# Fitting a minibinder to the long helix of SlyX

The surface this binder covers is one side of a long helix in Protein SlyX from Alphaproteobacteria. Leucines, valines and isoleucines form a stripe along it, bordered by polar and charged side chains. The binder has 93 residues, arranged as two helices joined by a loop.

Target sequence: MQHLEEQIAHLTRTVEELNAIVTRQQDEIDRLTRHVEMLMRREGERSQEGSGGVVLGDERPPHY

Starting binder: MDKKELKKELKKQKKALFKVIRKFKRANKEFLNLFDFFVEFVDELFDEDFIDDEDFVDEISELEDSIDTLSDKQDRYGEKFEKLLDEFEELLQ

Structure prediction before any mutation:
């Protein structure tokens, strides 16, 4: 009984620790995703620099 | 605590572990999508020879290191989950 109660307490702490680790991992994935999206935005803007020849969709002049 | 109540508590903690495992599997799936996306992006940059901004290249390298570290962590935690499940099954016999 005492050994089993100690094992349950250990398992309970381990589950709580793993839950915290998974939460931090999810936050890290979200952070990395946003950083990659930012870099893609910067690279897309660099590619559009110049005459605008790679602008998607539309060759008519902008509205003034 | 009698054996019946102890067995109830073990089943309760096993359910909590399964909830953690489901969260882990979702996070792992999102990571695999991020990894595929990042690899494709980096391959495109090298194919087009877009390595003329040193700060940009440094940011890419740091991201790669962070992604590799997270991949290693996922492998380690997957092993910990399997061991913990084995312990629960052993106690519930």
């Amino acid at each position: 009984m005492q050994h089993l109660e100690e094992q349950i307490a250990h398992l309970t702490r381990t589950v709580e620790e793993l839950n915290a680790i998974v939460t931090r991992q999810q936050d890290e994935i979200d952070r990395l995703t946003r950083h990659v999206e930012m870099l893609m935005r910067r690279e897309g803007e660099r590619s559009q620099e110049g005459s605008g020849g790679v602008v998607l969709g539309d060759e008519r002049p902008p509205h003034y | 605590m009698d054996k019946k109540e102890l067995k109830k508590e073990l089943k309760k903690q096993k359910k909590a572990l399964f909830k953690v495992i489901r969260k882990f599997k979702r996070a792992n799936k999102e990571f695999l999508n991020l990894f595929d996306f990042f690899v494709e992006f980096v391959d495109e940059l090298f194919d087009e020879d877009f390595i003329d901004d040193e700060d940009f290249v440094d940011e890419i390298s740091e991201l790669e290191d962070s992604i590799d570290t997270l991949s290693d962590k996922q492998d380690r935690y997957g092993e910990k989950f399997e061991k913990l499940l084995d312990e629960f099954e052993e106690l519930l016999q």

All structures and outcomes here are computed predictions, and none is a laboratory measurement. Each step makes one or two substitutions in the baseline, the best design so far, and only a predicted gain carries them forward.

## The helices and the connecting loop

The starting design has no reliable placement on the target. What does L45V + F56L do, trimming a hydrophobic side chain on each binder helix? The prediction is essentially unchanged, and the start remains the baseline. The variant's placement is just as uncertain, so there are no contacts to interpret.

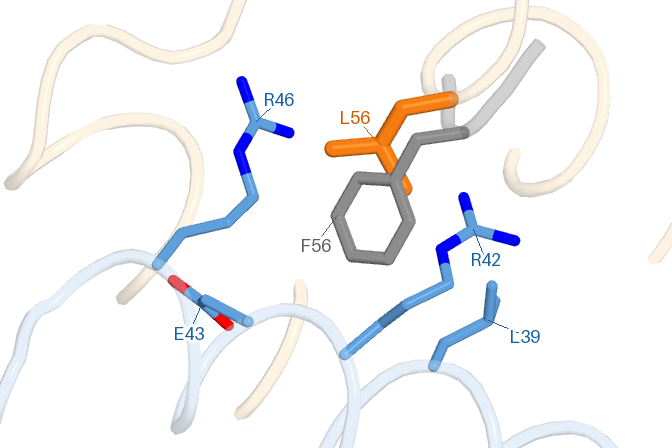
Binder F56L near target L39, R42, E43 and R46, with the old side chain gray, the new one orange and target residues blue. Here and below, any dashes link polar atoms that lie close in one sampled model; the text follows the consensus of the predictions, so the two can differ.

How about A16L + F24M, which enlarges an alanine and replaces an aromatic ring on the first helix, neither with a dependable partner yet? The result is a predicted loss. The binder still finds no convincing position, which leaves the cause open.

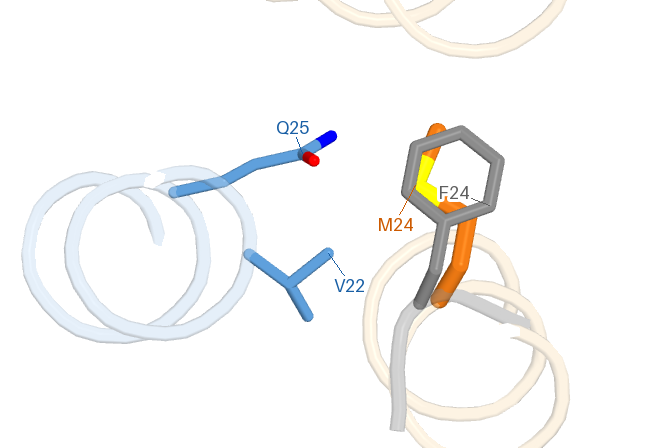
Binder F24M beside target V22 and Q25.

Binder F50 sits in the loop, likewise without assignable contacts. What happens when F50R exchanges its ring for a long, positively charged side chain? This brings a predicted gain and a new baseline. The binder now settles into a defined position, where R50 forms a salt bridge with target E43 and hydrogen bonds with target S47 and, through a backbone atom, target R46. These directional interactions plausibly help fix the binder's register along the helix, despite the nearby positive charge of target R46.

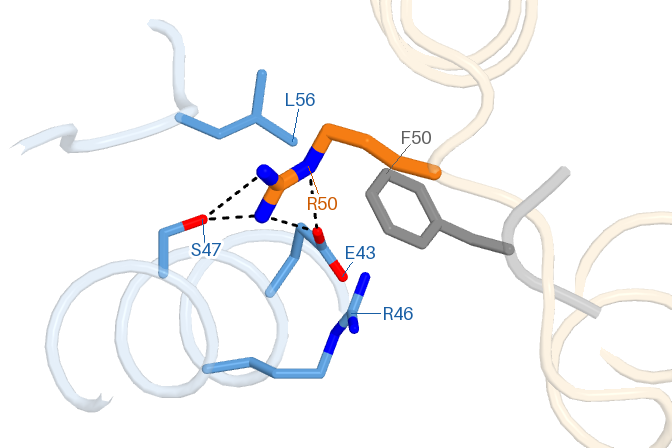
Binder F50R with target E43, R46, S47 and L56.

## The middle of the first helix

Binder A27 only grazes target Q25, Q26 and I29. Does the longer reach of A27M matter? The prediction holds level, so alanine stays. Methionine does rest against all three and target V22, and binder K23 and Y77 pick up contacts, while binder F24 loses target Q25. Filling more space does not automatically improve a design.

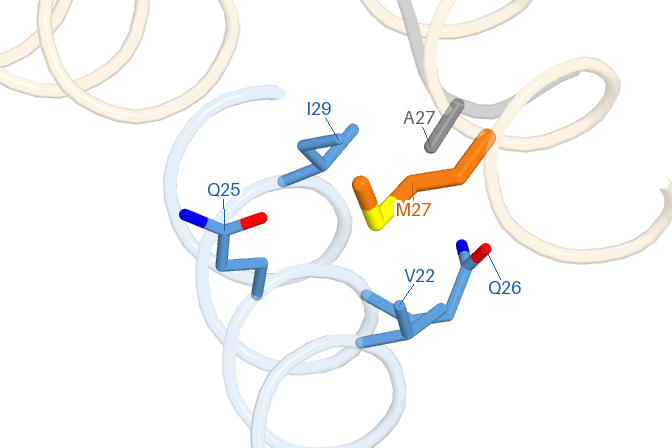
Binder A27M among target V22, Q25, Q26 and I29.

One turn along, binder E30 hydrogen bonds to target Q26 but lies near the similarly negative target D30. What comes of removing its charge with E30Q? There is no appreciable predicted change. Glutamine only brushes target Q26 and I29, and several contacts shift elsewhere. Relief from repulsion may be offset by the missing hydrogen bond.

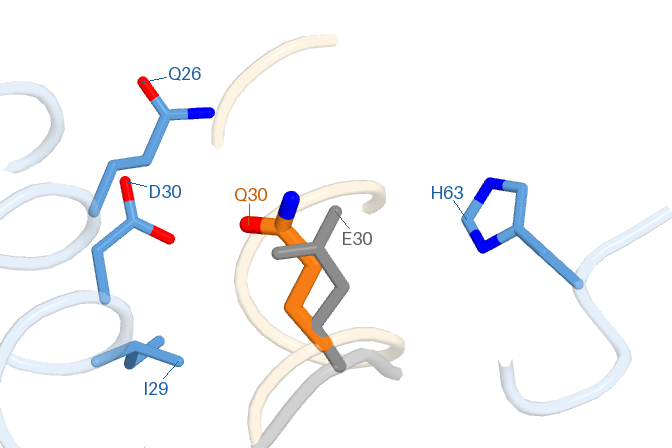
Binder E30Q near target Q26, I29 and D30.

## In and around the loop

Binder I51, next to the loop arginine, has no lasting contact with the target. How does I51L, a change to its isomer, fare? It yields a predicted gain and joins the baseline. Leucine has no steady partner either. Binder Y77 takes over from F24 against target Q25, while binder F56 and L70 lose target L39 and E28, respectively. These contacts do not explain the gain, though moving the side chain's branch away from the backbone might ease the loop's shape.

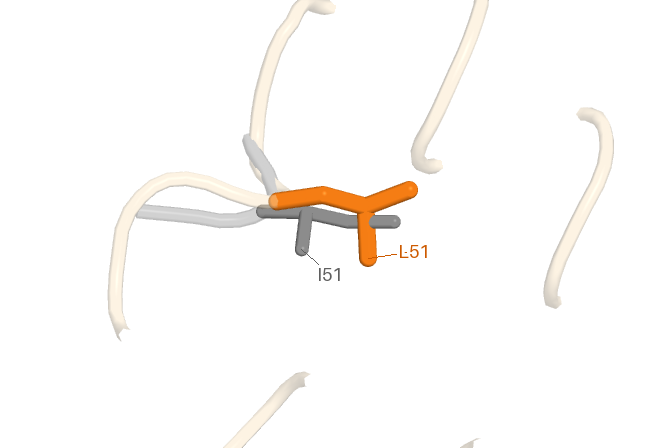
Binder I51L, with no target residue near enough to draw.

On the first helix, binder K8 has no regular target partner, while L45, near the loop, leans on target E43. What does K8A + L45K bring? The answer is a predicted gain, and both substitutions are kept. Binder K45 still rests on target E43, without a salt bridge. Binder R50 shifts its packing from target E43 to R46, and binder F56 replaces L63 against target L39. Alanine may favor the helix, or lysine may suit the acidic neighbor, but their effects cannot be separated.

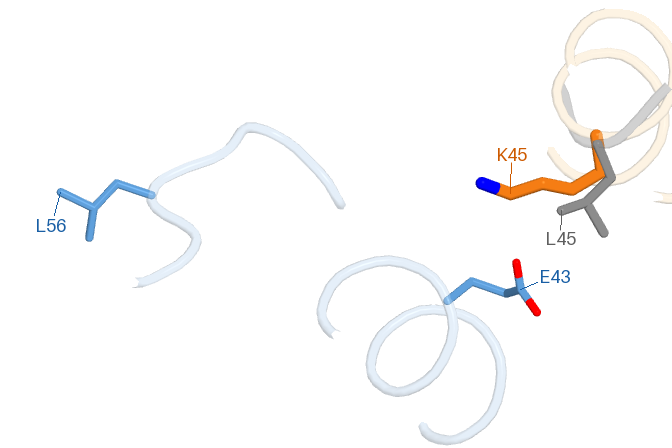
Binder L45K with target E43 and L56.

## Along the hydrophobic stripe

Binder L34 nestles against target L32, T33 and V36. On the second helix, binder E59 hydrogen bonds to target H35, touches target L39 and forms a salt bridge with target R42. How does the interface respond to L34R + E59R? It suffers a large predicted loss, and the binder can no longer be placed reliably. One arginine probably pushes charge into a hydrophobic patch, while the other confronts target R42 with a like charge. Either could be responsible.

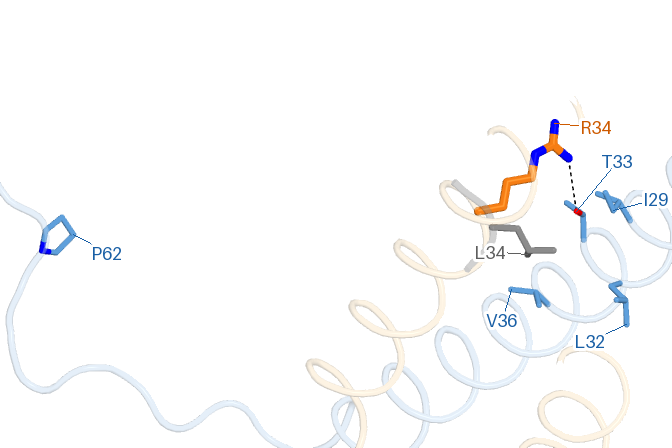
Binder L34R among target I29, L32, T33 and V36.

Binder Q13 lies against target T12, toward the target's N-terminus. What does arginine do here, in Q13R? The design comes out about even, and glutamine stays. Arginine keeps the same partner, while binder L70 slips off target Q25. Apparently either long polar side chain can supply this contact.

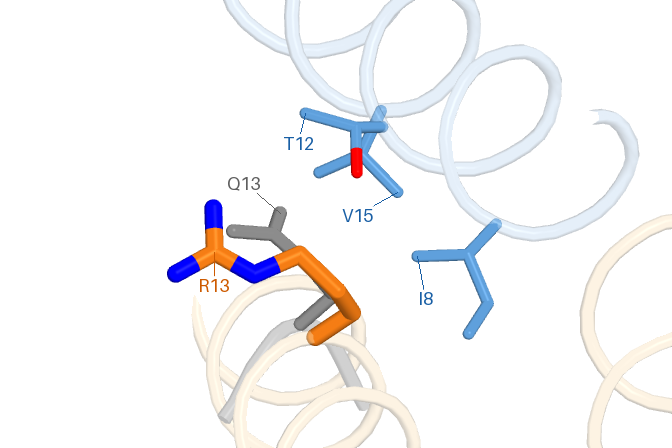
Binder Q13R near target I8, T12 and V15.

Binder L6 covers target L4, E5 and I8, and binder A27 skims target Q26 and I29. Where does the more polar pair L6H + A27T lead? It leads to a predicted loss. Histidine retains leucine's partners and threonine meets target Q25 and Q26, but binder E30 loses its hydrogen bond to target Q26. Histidine may match the hydrophobic patch less well, or threonine, branched close to the backbone, may disturb a helical site that tolerates methionine.

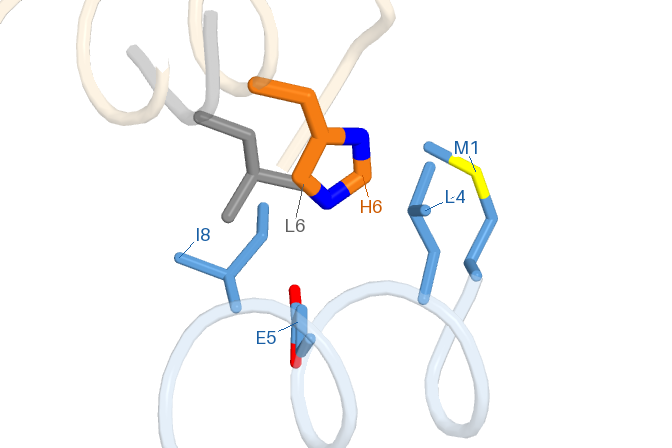
Binder L6H beside target M1, L4, E5 and I8.

At the binder's two ends, M1 just reaches target E5 and L91 rests on target Q7. What is the effect of M1L + L91Y? The pair registers a predicted loss. Yet binder L1 makes a backbone hydrogen bond with target E5, and the tyrosine spreads across target L4, Q7 and L11, also hydrogen bonding to that glutamine. The added contacts offer no explanation for the decline.

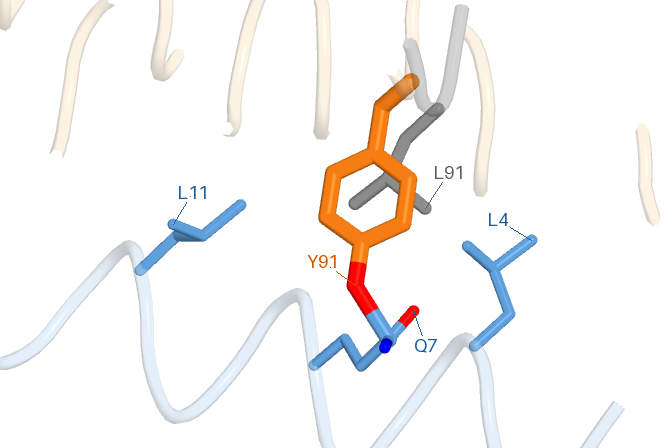
Binder L91Y with target L4, Q7 and L11.

On the second helix, binder L63 sits against target H35 and V36. Does the more flexible side chain of L63M make a difference? The prediction hardly moves, and leucine remains. Methionine extends to target L39 as binder F56 lets go of it. Binder K73 also pairs with target E28, while binder L70 leaves target Q25. This looks like an even trade of contacts.

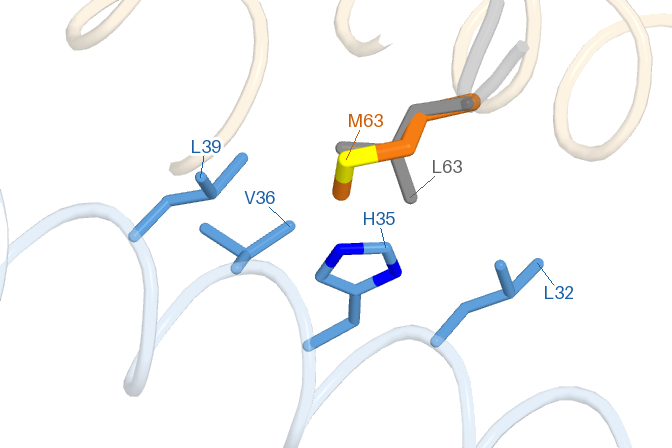
Binder L63M among target L32, H35, V36 and L39.

## The stripe and its polar borders

Binder F24 presses on target V22, and binder R50 holds its salt bridge to target E43 while lying along target R46. What follows from F24L + R50P? A large predicted loss follows, with no trustworthy arrangement of the two chains. Proline cannot make the salt bridge and restricts the loop's backbone. The earlier gain from F50R alone makes this a likely cause, although losing the ring at binder position 24 may contribute.

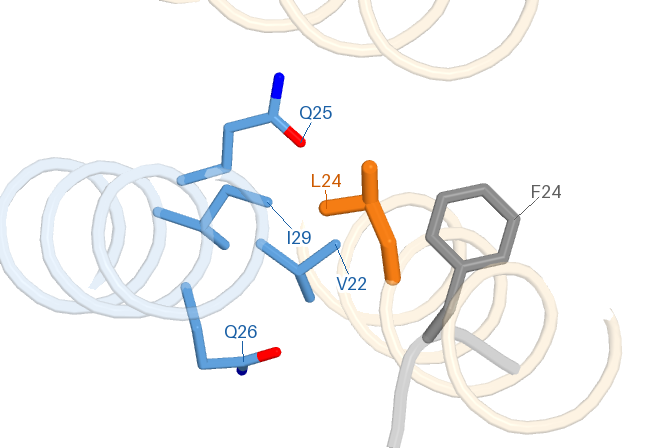
Binder F24L near target V22, Q25, Q26 and I29.

The small binder S66 touches target L32. What happens when S66W puts the largest side chain there? Neither a predicted gain nor a loss emerges, so serine stays. Tryptophan lies across target E28, R31, L32 and H35 and hydrogen bonds to the glutamate. However, binder E59 loses its hydrogen bond to target H35 and its contact with target L39, and binder L63 leaves that histidine. The ring seems to gain ground at its neighbors' expense.

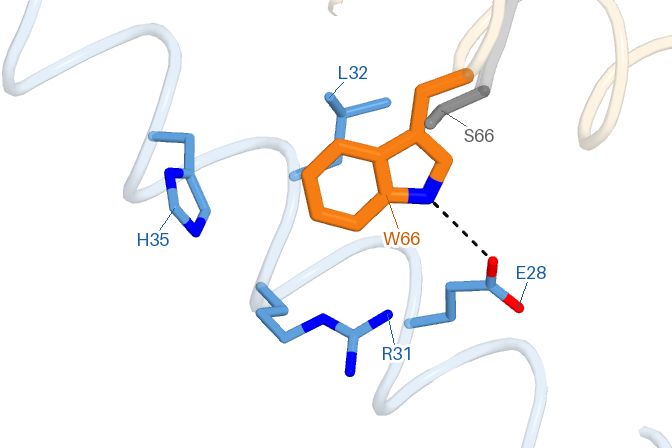
Binder S66W with target E28, R31, L32 and H35.

Two binder phenylalanines flank the loop: F41 contacts target L39, M40 and E43, and F56 contacts target L39 and E43. How does F41M + F56M compare? It comes out as a predicted loss. Binder M41 meets target V36, L39 and M40, but binder M56 scarcely reaches target L39 and R42, and binder R50 no longer lies against target R46. Broad, rigid rings may support this region better, though neither substitution is tested alone.

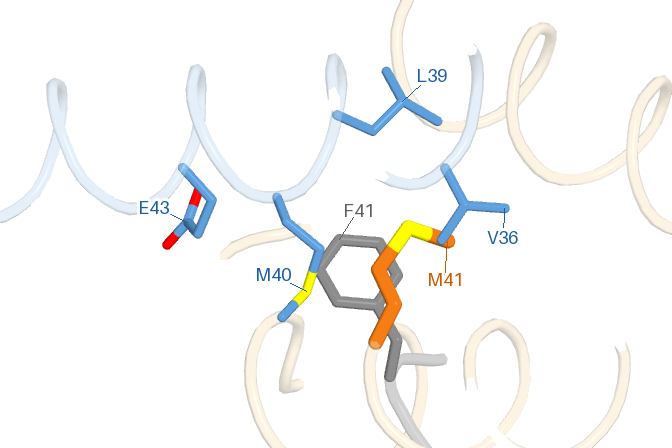
Binder F41M beside target V36, L39, M40 and E43.

Binder K45 rests on target E43, while binder K73, on the second helix, makes only glancing contact with target Q25. What if K45V + K73S shortens both? The outcome is a predicted gain, and the pair enters the baseline. Valine has little contact with target E43, but binder S73 and Q74 both now hydrogen bond to target Q25. Binder Y77 reaches target L18, although binder F56 and L84 lose target L39 and L11. Serine may let the polar groups fit more closely, but valine could share the credit.

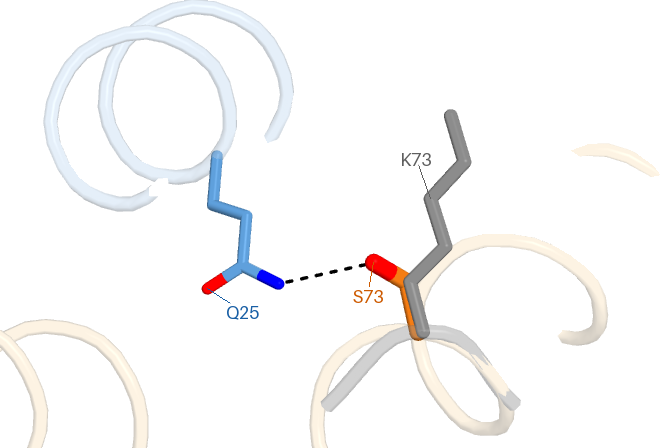
Binder K73S next to target Q25.

Binder E59 engages target H35 and L39 and keeps its salt bridge with target R42, while binder S66 touches target L32. How does E59N + S66Y turn out? It produces a large predicted loss. Asparagine preserves the hydrogen bond to target H35 and the contact with target L39, but the salt bridge passes to binder D55. Tyrosine reaches only target L32, and binder E30 and L70 lose contacts. Since tryptophan is tolerated at position 66, losing the glutamate is the likelier cause, though this remains an inference.

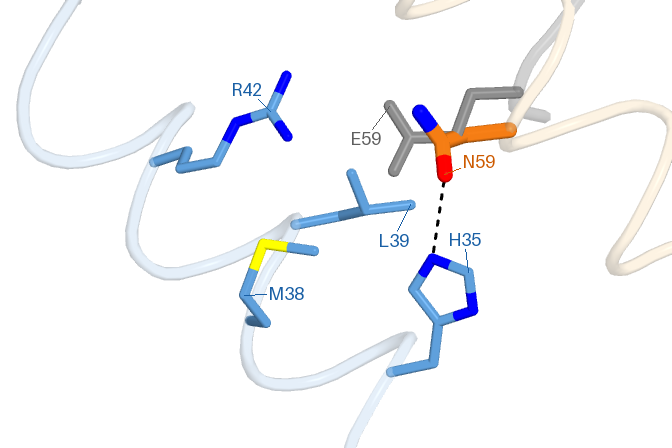
Binder E59N with target H35, M38, L39 and R42.

## The whole interface

The best design carries K8A + L45V + F50R + I51L + K73S. It represents a large predicted gain over the start and has a confidently modelled interface.

Its sequence: MDKKELKAELKKQKKALFKVIRKFKRANKEFLNLFDFFVEFVDEVFDEDRLDDEDFVDEISELEDSIDTLSDSQDRYGEKFEKLLDEFEELLQ

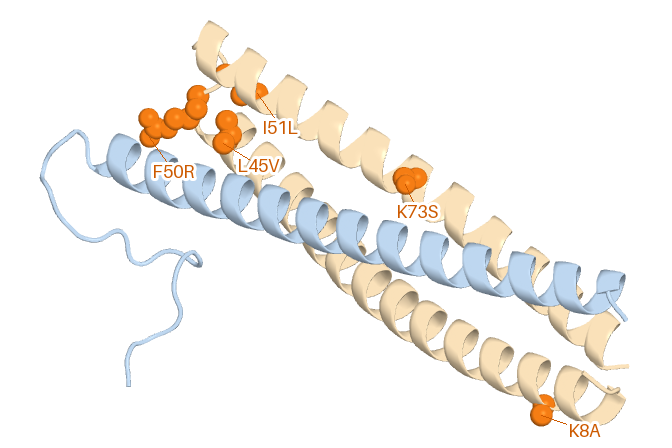
The whole complex, with the target pale blue, the binder pale orange and side chains that differ from the start as orange spheres.

The predictions favor a long hydrophobic face laid against the target's stripe. On the binder's first helix, L6, L10, L17, V20 and F24 follow the target from M1 to V22, and binder F31, L34, F37, F38 and F41 continue from target I29 to E43. On the second, binder L63, L70, Y77, F81, L84, F88 and L91 run back the other way. Many of these positions are never varied, so their roles rest on modelled contacts alone.

At the borders, the predictions favor complementary polar side chains: arginine at binder position 50 for target E43, glutamate at 59 for target H35 and R42, and serine at 73 with glutamine at 74 for target Q25. Leucine is preferred to isoleucine at binder position 51, even without a steady contact. Only F50R and I51L show gains in isolation.

The warnings all come from paired substitutions. They argue against charge at binder position 34, loss of the acid at 59, proline at 50, a more polar residue at 6, and giving up the rings at 24, or at 41 and 56 together. Extra bulk at 27 or 66 adds contacts without a predicted gain, so matching the target's chemistry appears to matter more than touching more of it.